Client: My target is a bacterial DUF5615 domain-containing protein. The site is a helical surface with an adjoining loop and strand, and my binder is an antibody Fv.

Target: MRFLLDEDVHVKLIDWLKEAGHDAIRVPSGFKNGQVIGLARTESRVLITRDKDFSNRFMYPPEKSAGVVVLSIHPPQLDKLISALTLLLEKLPSEKDFSGKLIILQEQGYRLLS

Starting design: VH: QVQLVQSGAEVKKPGSSVKVSCKASGGIIIKFKISWVRQAPGQGLEWMGWIRLYFGLTNYAQKFQGRVIITADESSNTAYMELNSLKSEDTAVYYCAKSYLEDNKKRKTSTFYGLDIWGQGTMVTVSS VL: DIVLTQTPLSLPVSLGDQASISCRSSQSLLASNGNNYLHWYLQKPGQSPKLLIYKASDRFSGVPDRFSGSGSGTDFTLKISRVEAEDLGVYFCSQSVFWESLTFGAGTKLELK

Backbone model:
Amino acid sequence: MRFLLDEDVHVKLIDWLKEAGHDAIRVPSGFKNGQVIGLARTESRVLITRDKDFSNRFMYPPEKSAGVVVLSIHPPQLDKLISALTLLLEKLPSEKDFSGKLIILQEQGYRLLS
Amino acid sequence: QVQLVQSGAEVKKPGSSVKVSCKASGGIIIKFKISWVRQAPGQGLEWMGWIRLYFGLTNYAQKFQGRVIITADESSNTAYMELNSLKSEDTAVYYCAKSYLEDNKKRKTSTFYGLDIWGQGTMVTVSS
Amino acid sequence: DIVLTQTPLSLPVSLGDQASISCRSSQSLLASNGNNYLHWYLQKPGQSPKLLIYKASDRFSGVPDRFSGSGSGTDFTLKISRVEAEDLGVYFCSQSVFWESLTFGAGTKLELK
Repeated sequence: MRFLLDEDVHVKLIDWLKEAGHDAIRVPSGFKNGQVIGLARTESRVLITRDKDFSNRFMYPPEKSAGVVVLSIHPPQLDKLISALTLLLEKLPSEKDFSGKLIILQEQGYRLLS
Repeated sequence: QVQLVQSGAEVKKPGSSVKVSCKASGGIIIKFKISWVRQAPGQGLEWMGWIRLYFGLTNYAQKFQGRVIITADESSNTAYMELNSLKSEDTAVYYCAKSYLEDNKKRKTSTFYGLDIWGQGTMVTVSS
Repeated sequence: DIVLTQTPLSLPVSLGDQASISCRSSQSLLASNGNNYLHWYLQKPGQSPKLLIYKASDRFSGVPDRFSGSGSGTDFTLKISRVEAEDLGVYFCSQSVFWESLTFGAGTKLELK
């Protein structure tokens, strides 16, 4: 899969995604939310972010995107993030499963929001 | 280049424990994914588990879950495998090995594949 | 767990022969990224295993071009075009699908007739 990681995501998570066989890049430093979602759409990448503002479907409509994953794991311990992402990718293994979706990722599972 | 050097042969009694070391040189162990693989005399290869210290992750084969502990120490650049409650069927050569990391800058991937560097093996004999 | 079945378990040859070893997986090893997570090793007598082929068909550094791997999904083949004395030993296939367990086949002993 192809991912874009927001600046607020744990610094090691990109390395995990690459080691799991994914094409992953980080948002350039200093991008604002409009630029972040714009880059995700232009590059056809699933956005991973901790910023819950991306859950606002009127400000950031997910339907034209490759998908948006908002991390809701507190505290953001790396082992918890990796475990949650592993389960998510097992349940949603393809780009079609993410396309146009807003996903809230929690420690024990995920919520699909449309 | 990268080398993995293991501790020497051991003779153990049933019910005891063994801890085998695997010291890396030519690289730093935090960048590696280290697997432990054993081979009983005349038998095939059996994966026991791996450690990816960079993420603080371990994974154990179900057969060894509860008996094996895989650790690594960044300061000594050494990985360890401890096997508890030894039985005669645990008599084997124990290997450490690192996974081959392949970068693809065009596809933005950095992925582990096969085991490219192996330690020399450590014979553990369990007998009464 | 993914089960790897190698055939044959013993392969007697003469030097200069072609050799062909099969590995069949109980589950597809083809990932969504288009790569097959199937690898081949040679263990010579008294030595540690050595990586020969990774991703089903890619030769590892320093491996002679008489070794070739093929296949995708569940069926994989290792071929040796002209067997040399240094090629004798036990060949193992292995899978390493992402952050999961590793599995080995039972091995194929390549030995002189």

Consultant: The structures are computed, so read every effect on binding as a prediction, not a measurement. Numbering runs sequentially along each chain. Binder residues carry VH or VL, and unprefixed residues belong to the target.

Client: For the first trial, evaluate VH Y54N + T111P against the starting design.

Consultant: It probably underperforms by a wide margin. VH Y54, in CDR-H2, lies against and hydrogen-bonds to target K12 and D15, while VH T111, in CDR-H3, hydrogen-bonds to the K18 backbone. The variant cannot be placed reliably on the target. Asparagine lacks the ring's packing surface and proline constrains the backbone, so either could be responsible. The start remains the working design.

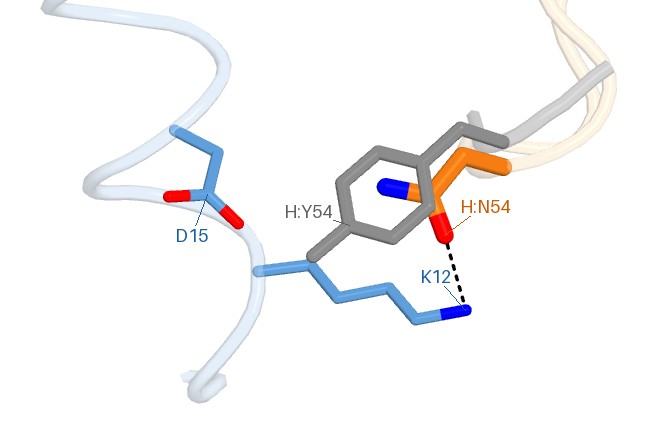
VH Y54N beside target K12 and D15, with the old side chain gray, the new one orange and target residues blue. In every panel, a dashed line is a polar contact in that particular model; the discussion ignores those that don't recur across predictions.

Client: If we introduce VH R107D + T111S, should we expect an improvement?

Consultant: No, expect a decline. VH R107 grazes D23, whereas aspartate makes no lasting contact and might be repelled by that acidic residue. Serine at VH 111 keeps a hydroxyl but loses the hydrogen bond, only brushing K18. The effects cannot be separated, and neither substitution is kept.

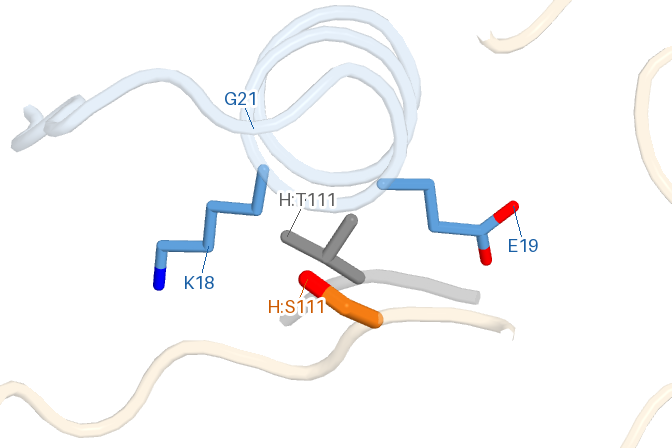
VH T111S with target K18, E19 and G21.

Client: Does VH L57V + R107K loosen the hold on the target?

Consultant: No, the predicted hold is about the same. Valine at VH 57 rests on I82 as leucine does, and lysine at VH 107 skims D23 as arginine does. Both preserve the original chemistry, hydrophobic in one case and positive in the other, which plausibly explains the tolerance. The working design stays as it is.

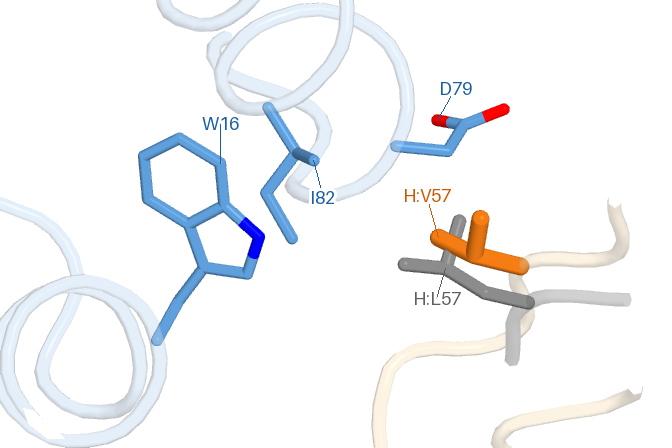
VH L57V with target W16, D79 and I82.

Client: Does VH T111I + VL N33V outperform the working design?

Consultant: Yes, it is predicted to, and it becomes the new working design. VH 111 trades its hydrogen bond to the K18 backbone for packing against G21. VL 33, in CDR-L1, gives up a hydrogen bond to the G21 backbone and has no persistent contact as valine. Glycine leaves its backbone accessible, so a hydrophobic side chain may cover it more profitably than polar groups that must shed water to bond. That is an inference, and neither substitution can take the credit alone.

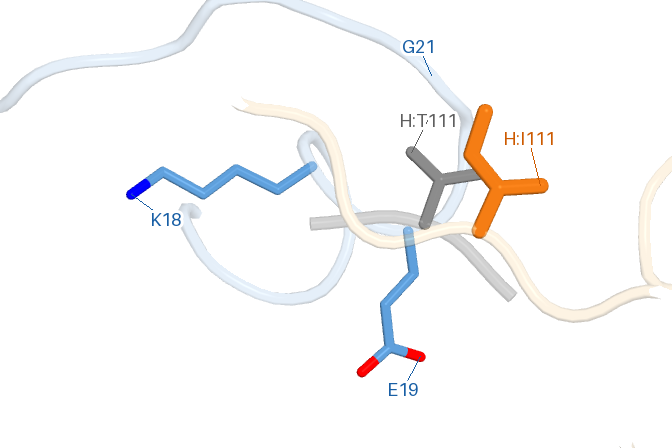
VH T111I with target K18, E19 and G21.

Client: What does VH T109L do to affinity?

Consultant: It lowers the predicted affinity, so threonine stays. VH T109 sits against G21, and leucine reaches H22 as well. VL V33 also gains contact with G21, and VL F98 with W16. However, the backbone hydrogen bond between VH S110 and K18 disappears. The larger side chain may shift the loop, costing more in backbone pairing than the added packing returns.

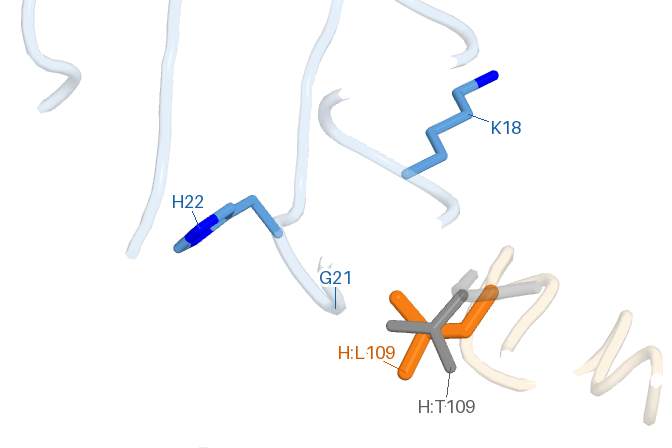
VH T109L with target K18, G21 and H22.

Client: Briefly, how does VH Y100F + VL F98P fare against the working design?

Consultant: It is expected to fare better, and both substitutions carry forward. VL F98, in CDR-L3, has no stable contact in the working design, whereas proline settles against A20. Its compact ring may suit that small alanine and stiffen the loop. VH 100 has no steady contact as either tyrosine or phenylalanine, so the contacts cannot say what removing the hydroxyl contributes.

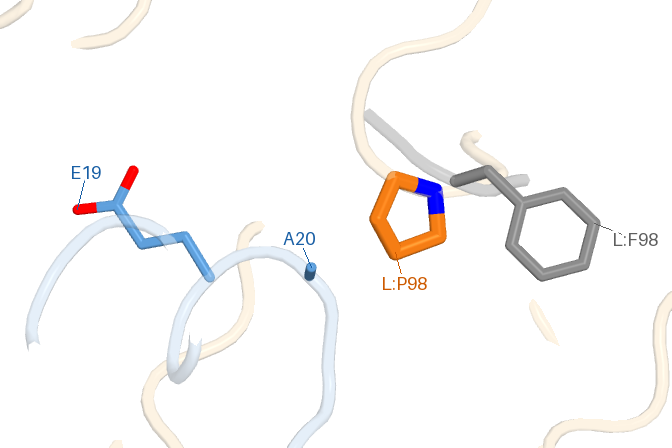
VL F98P with target E19 and A20, the old binder superimposed on the new pose.

Client: Evaluate how VH F112I + VL V33H affects the binder.

Consultant: It probably underperforms the working design, so it is set aside. Isoleucine at VH 112 still lies against E19, and histidine at VL 33 meets G21 more fully than valine does. Yet VH T109 loses the H22 contact it has in the current design, and VH S110 loses its backbone hydrogen bond with E19. Disturbed CDR-H3 pairing is again a plausible cause, though either substitution could produce it.

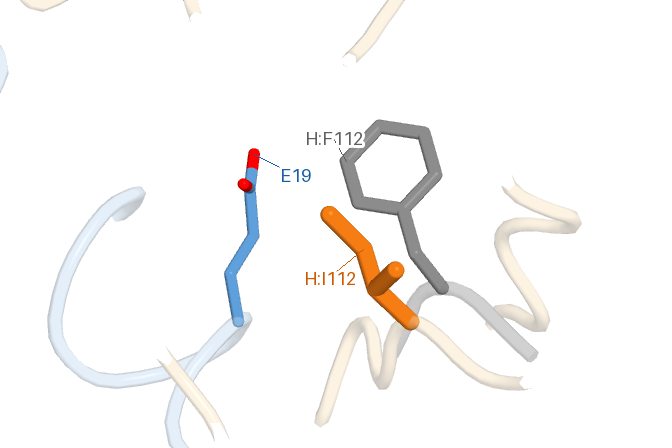
VH F112I with target E19.

Client: Should we expect VH L57R + R107S to improve it?

Consultant: No, expect a steep decline, leaving the working design unchanged. VH L57 lightly touches W16 and I82, and VH R107 grazes D23, but the variant has no dependable pose. Arginine would bring a long, charged side chain to a hydrophobic patch that accepts leucine or valine. That makes it a suspect, although serine also removes a positive charge near D23.

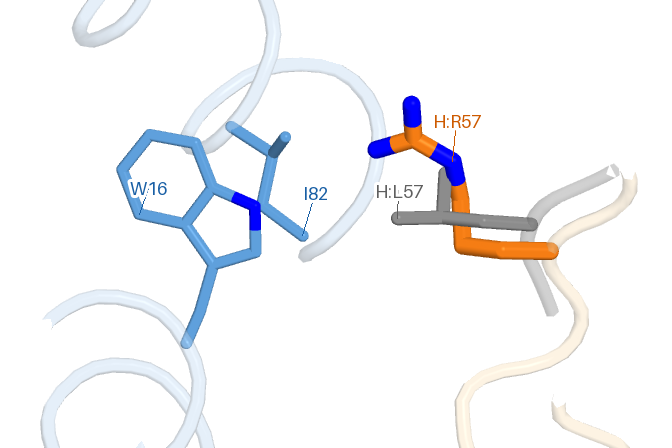
VH L57R with target W16 and I82, the variant superimposed on the earlier design's pose.

Client: Does VH R52Y weaken the hold?

Consultant: Yes, the predicted hold is greatly reduced, so arginine stays. VH R52, in CDR-H2, forms a salt bridge with E19, and with tyrosine no convincing binding arrangement emerges. A neutral ring cannot replace that charge pairing. Because this substitution comes alone, it points directly to the importance of the arginine.

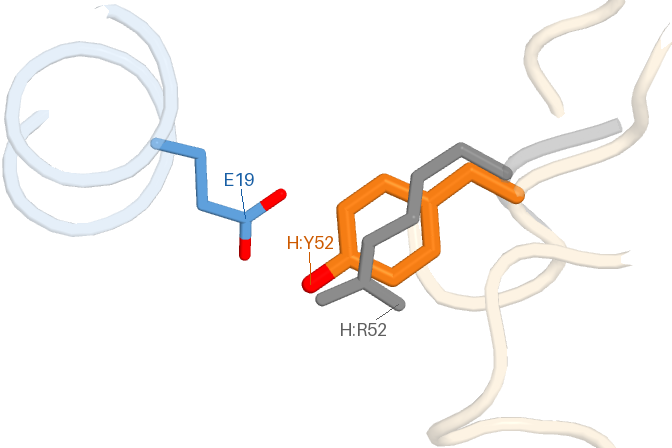
VH R52Y with target E19, the variant overlaid on the earlier design's pose.

Client: Does VH K106P + S110N outperform the working design at binding?

Consultant: No, it is predicted to underperform badly and is not kept. VH K106 only brushes D23, but VH S110 nestles against K18 and pairs its backbone with those of K18 and E19. The variant's placement is too uncertain to read contacts from. Proline may bend CDR-H3 out of shape, asparagine may crowd a close approach, or both.

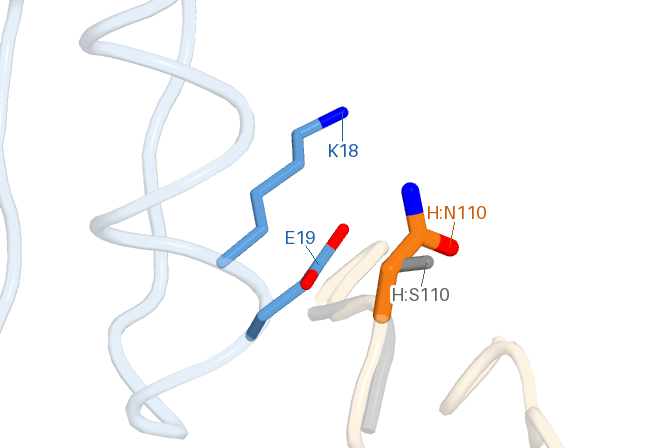
VH S110N with target K18 and E19, the variant overlaid on the earlier design's pose.

Client: What does VH K108N do to affinity?

Consultant: It raises the computed affinity and joins the working design. Asparagine retains lysine's packing against D23 and I25 and its backbone hydrogen bond with A24, then adds a hydrogen bond to D23. VH T109 loses its H22 contact, apparently an affordable loss. Lysine might seem the natural partner for aspartate, but the shorter amide appears better placed to bond with this strand.

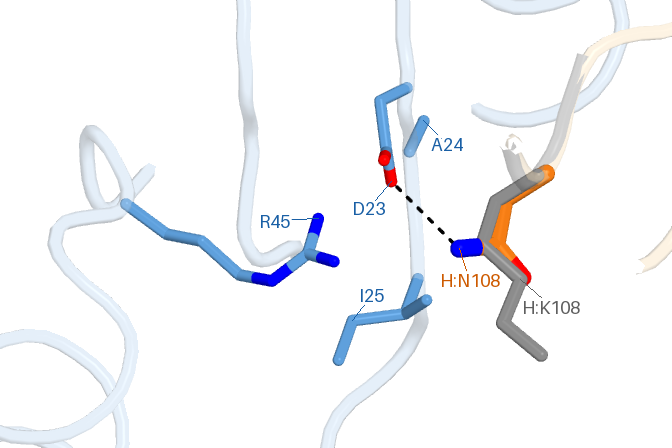
VH K108N with target D23, A24, I25 and R45.

Client: How does VH Y54H + S110T fare by comparison?

Consultant: It is predicted to fare worse, so neither substitution is adopted. Histidine at VH 54 keeps the hydrogen bonds to K12 and D15 and still lies against K12, but no longer packs against D15. Threonine at VH 110 preserves the backbone pairing with K18 and E19. Meanwhile, VH N108 gains hydrogen bonds to K18 and the A24 backbone, while losing its own backbone's pairing with A24 and its packing against I25. The smaller ring or this rearrangement could explain the decline.

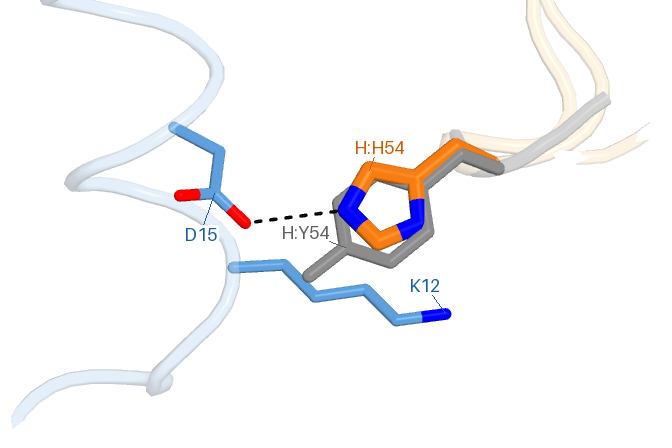
VH Y54H with target K12 and D15.

Client: Evaluate VH S110G against the working design.

Consultant: It probably underperforms, and serine stays. Glycine keeps the backbone hydrogen bond with K18 but loses the one with E19. Side chains influence the shapes a backbone adopts, so glycine's extra flexibility may let this segment slip out of alignment.

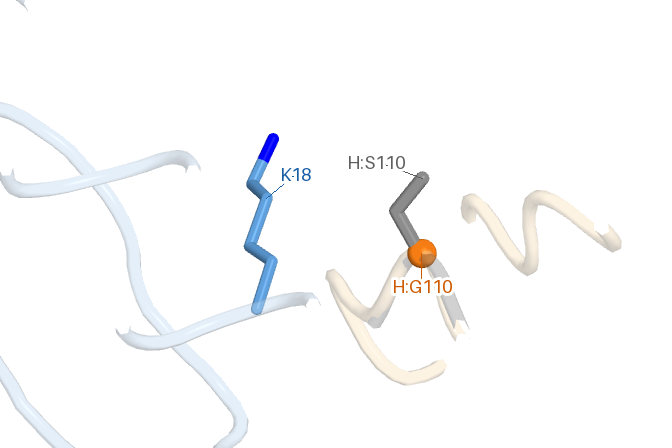
VH S110G with target K18.

Client: If we introduce VH F55I + T109K, should the binder improve?

Consultant: No, expect a large decline, so the working design stands. VH F55 spreads across K12, D15, W16, E19 and I82, and VH T109 rests on G21. The variant finds no reliable pose. Branched isoleucine may not fill the flat ring's place, and lysine may disturb CDR-H3 as leucine seems to at the same position. This trial cannot apportion the damage.

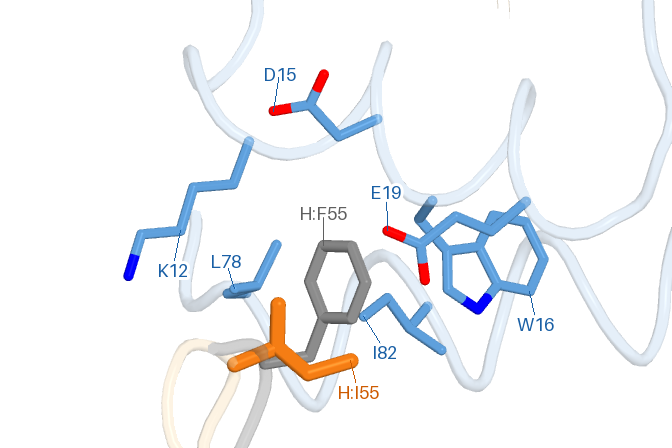
VH F55I with target K12, D15, W16, E19, L78 and I82, the variant superimposed on the earlier design's pose.

Client: Does VH S99G + R107G reduce the hold?

Consultant: No, the modelled hold is essentially unaffected, and the pair is not carried forward. VH 99 makes no lasting contact either way. VH 107 exchanges its glancing contact with D23 for a hydrogen bond from its backbone to K18, while VH S110 loses its backbone bond with K18. The gain and loss may cancel.

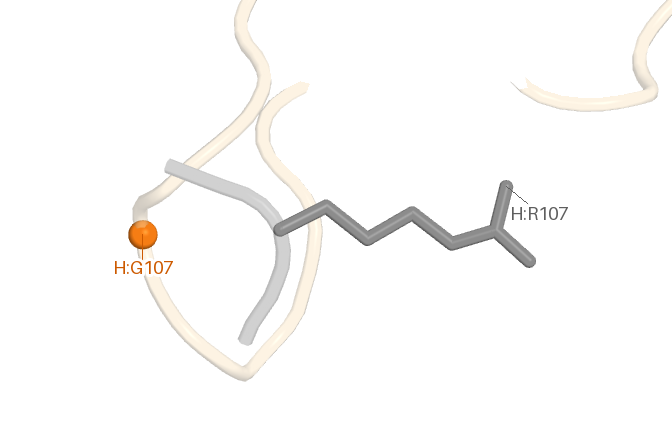
VH R107G, the old binder overlaid on the new pose, with no target residue near enough to draw.

Client: Which design is best overall?

Consultant: The one carrying VH Y100F + K108N + T111I and VL N33V + F98P. It is predicted to be far better than the start, and its interface is modelled with confidence.

Final design: VH: QVQLVQSGAEVKKPGSSVKVSCKASGGIIIKFKISWVRQAPGQGLEWMGWIRLYFGLTNYAQKFQGRVIITADESSNTAYMELNSLKSEDTAVYYCAKSFLEDNKKRNTSIFYGLDIWGQGTMVTVSS VL: DIVLTQTPLSLPVSLGDQASISCRSSQSLLASVGNNYLHWYLQKPGQSPKLLIYKASDRFSGVPDRFSGSGSGTDFTLKISRVEAEDLGVYFCSQSVPWESLTFGAGTKLELK

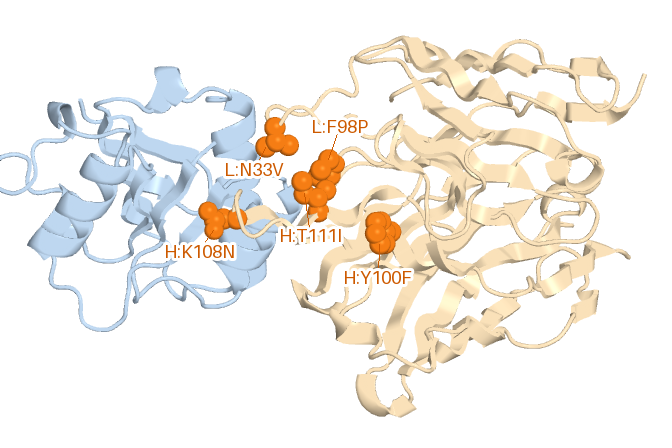
The whole final complex, with the target pale blue, the binder pale orange and side chains that differ from the start as orange spheres.

Client: So what does this target want from a binder?

Consultant: On the helical surface, the predictions favor a salt bridge surrounded by aromatic rings. VH R52 pairs with E19, VH Y54 engages K12 and D15, and VH F55 reaches from those residues to W16 and I82. VH F112 also lies against E19, and VL W99, which is never varied, covers W16, E19 and A20 and hydrogen-bonds to the W16 backbone.

From the helix end to the strand, they favor a closely fitted CDR-H3: a short amide at VH 108 for D23, threonine at VH 109 beside G21, and serine at VH 110 for backbone pairing with K18 and E19. Nonpolar VH I111 on G21 and VL P98 on A20 belong to favored pairs, though neither is tested alone. VH 107 appears more tolerant, accepting lysine or glycine.

The predictions argue against removing the VH 52 arginine, enlarging VH 109 or putting glycine at VH 110. Less directly, paired substitutions caution against charge at VH 57, bulk at VH 110, proline at VH 106 or 111, and smaller replacements for the rings at VH 54, 55 and 112. Added packing is not favored when it costs CDR-H3 its backbone pairing with the target.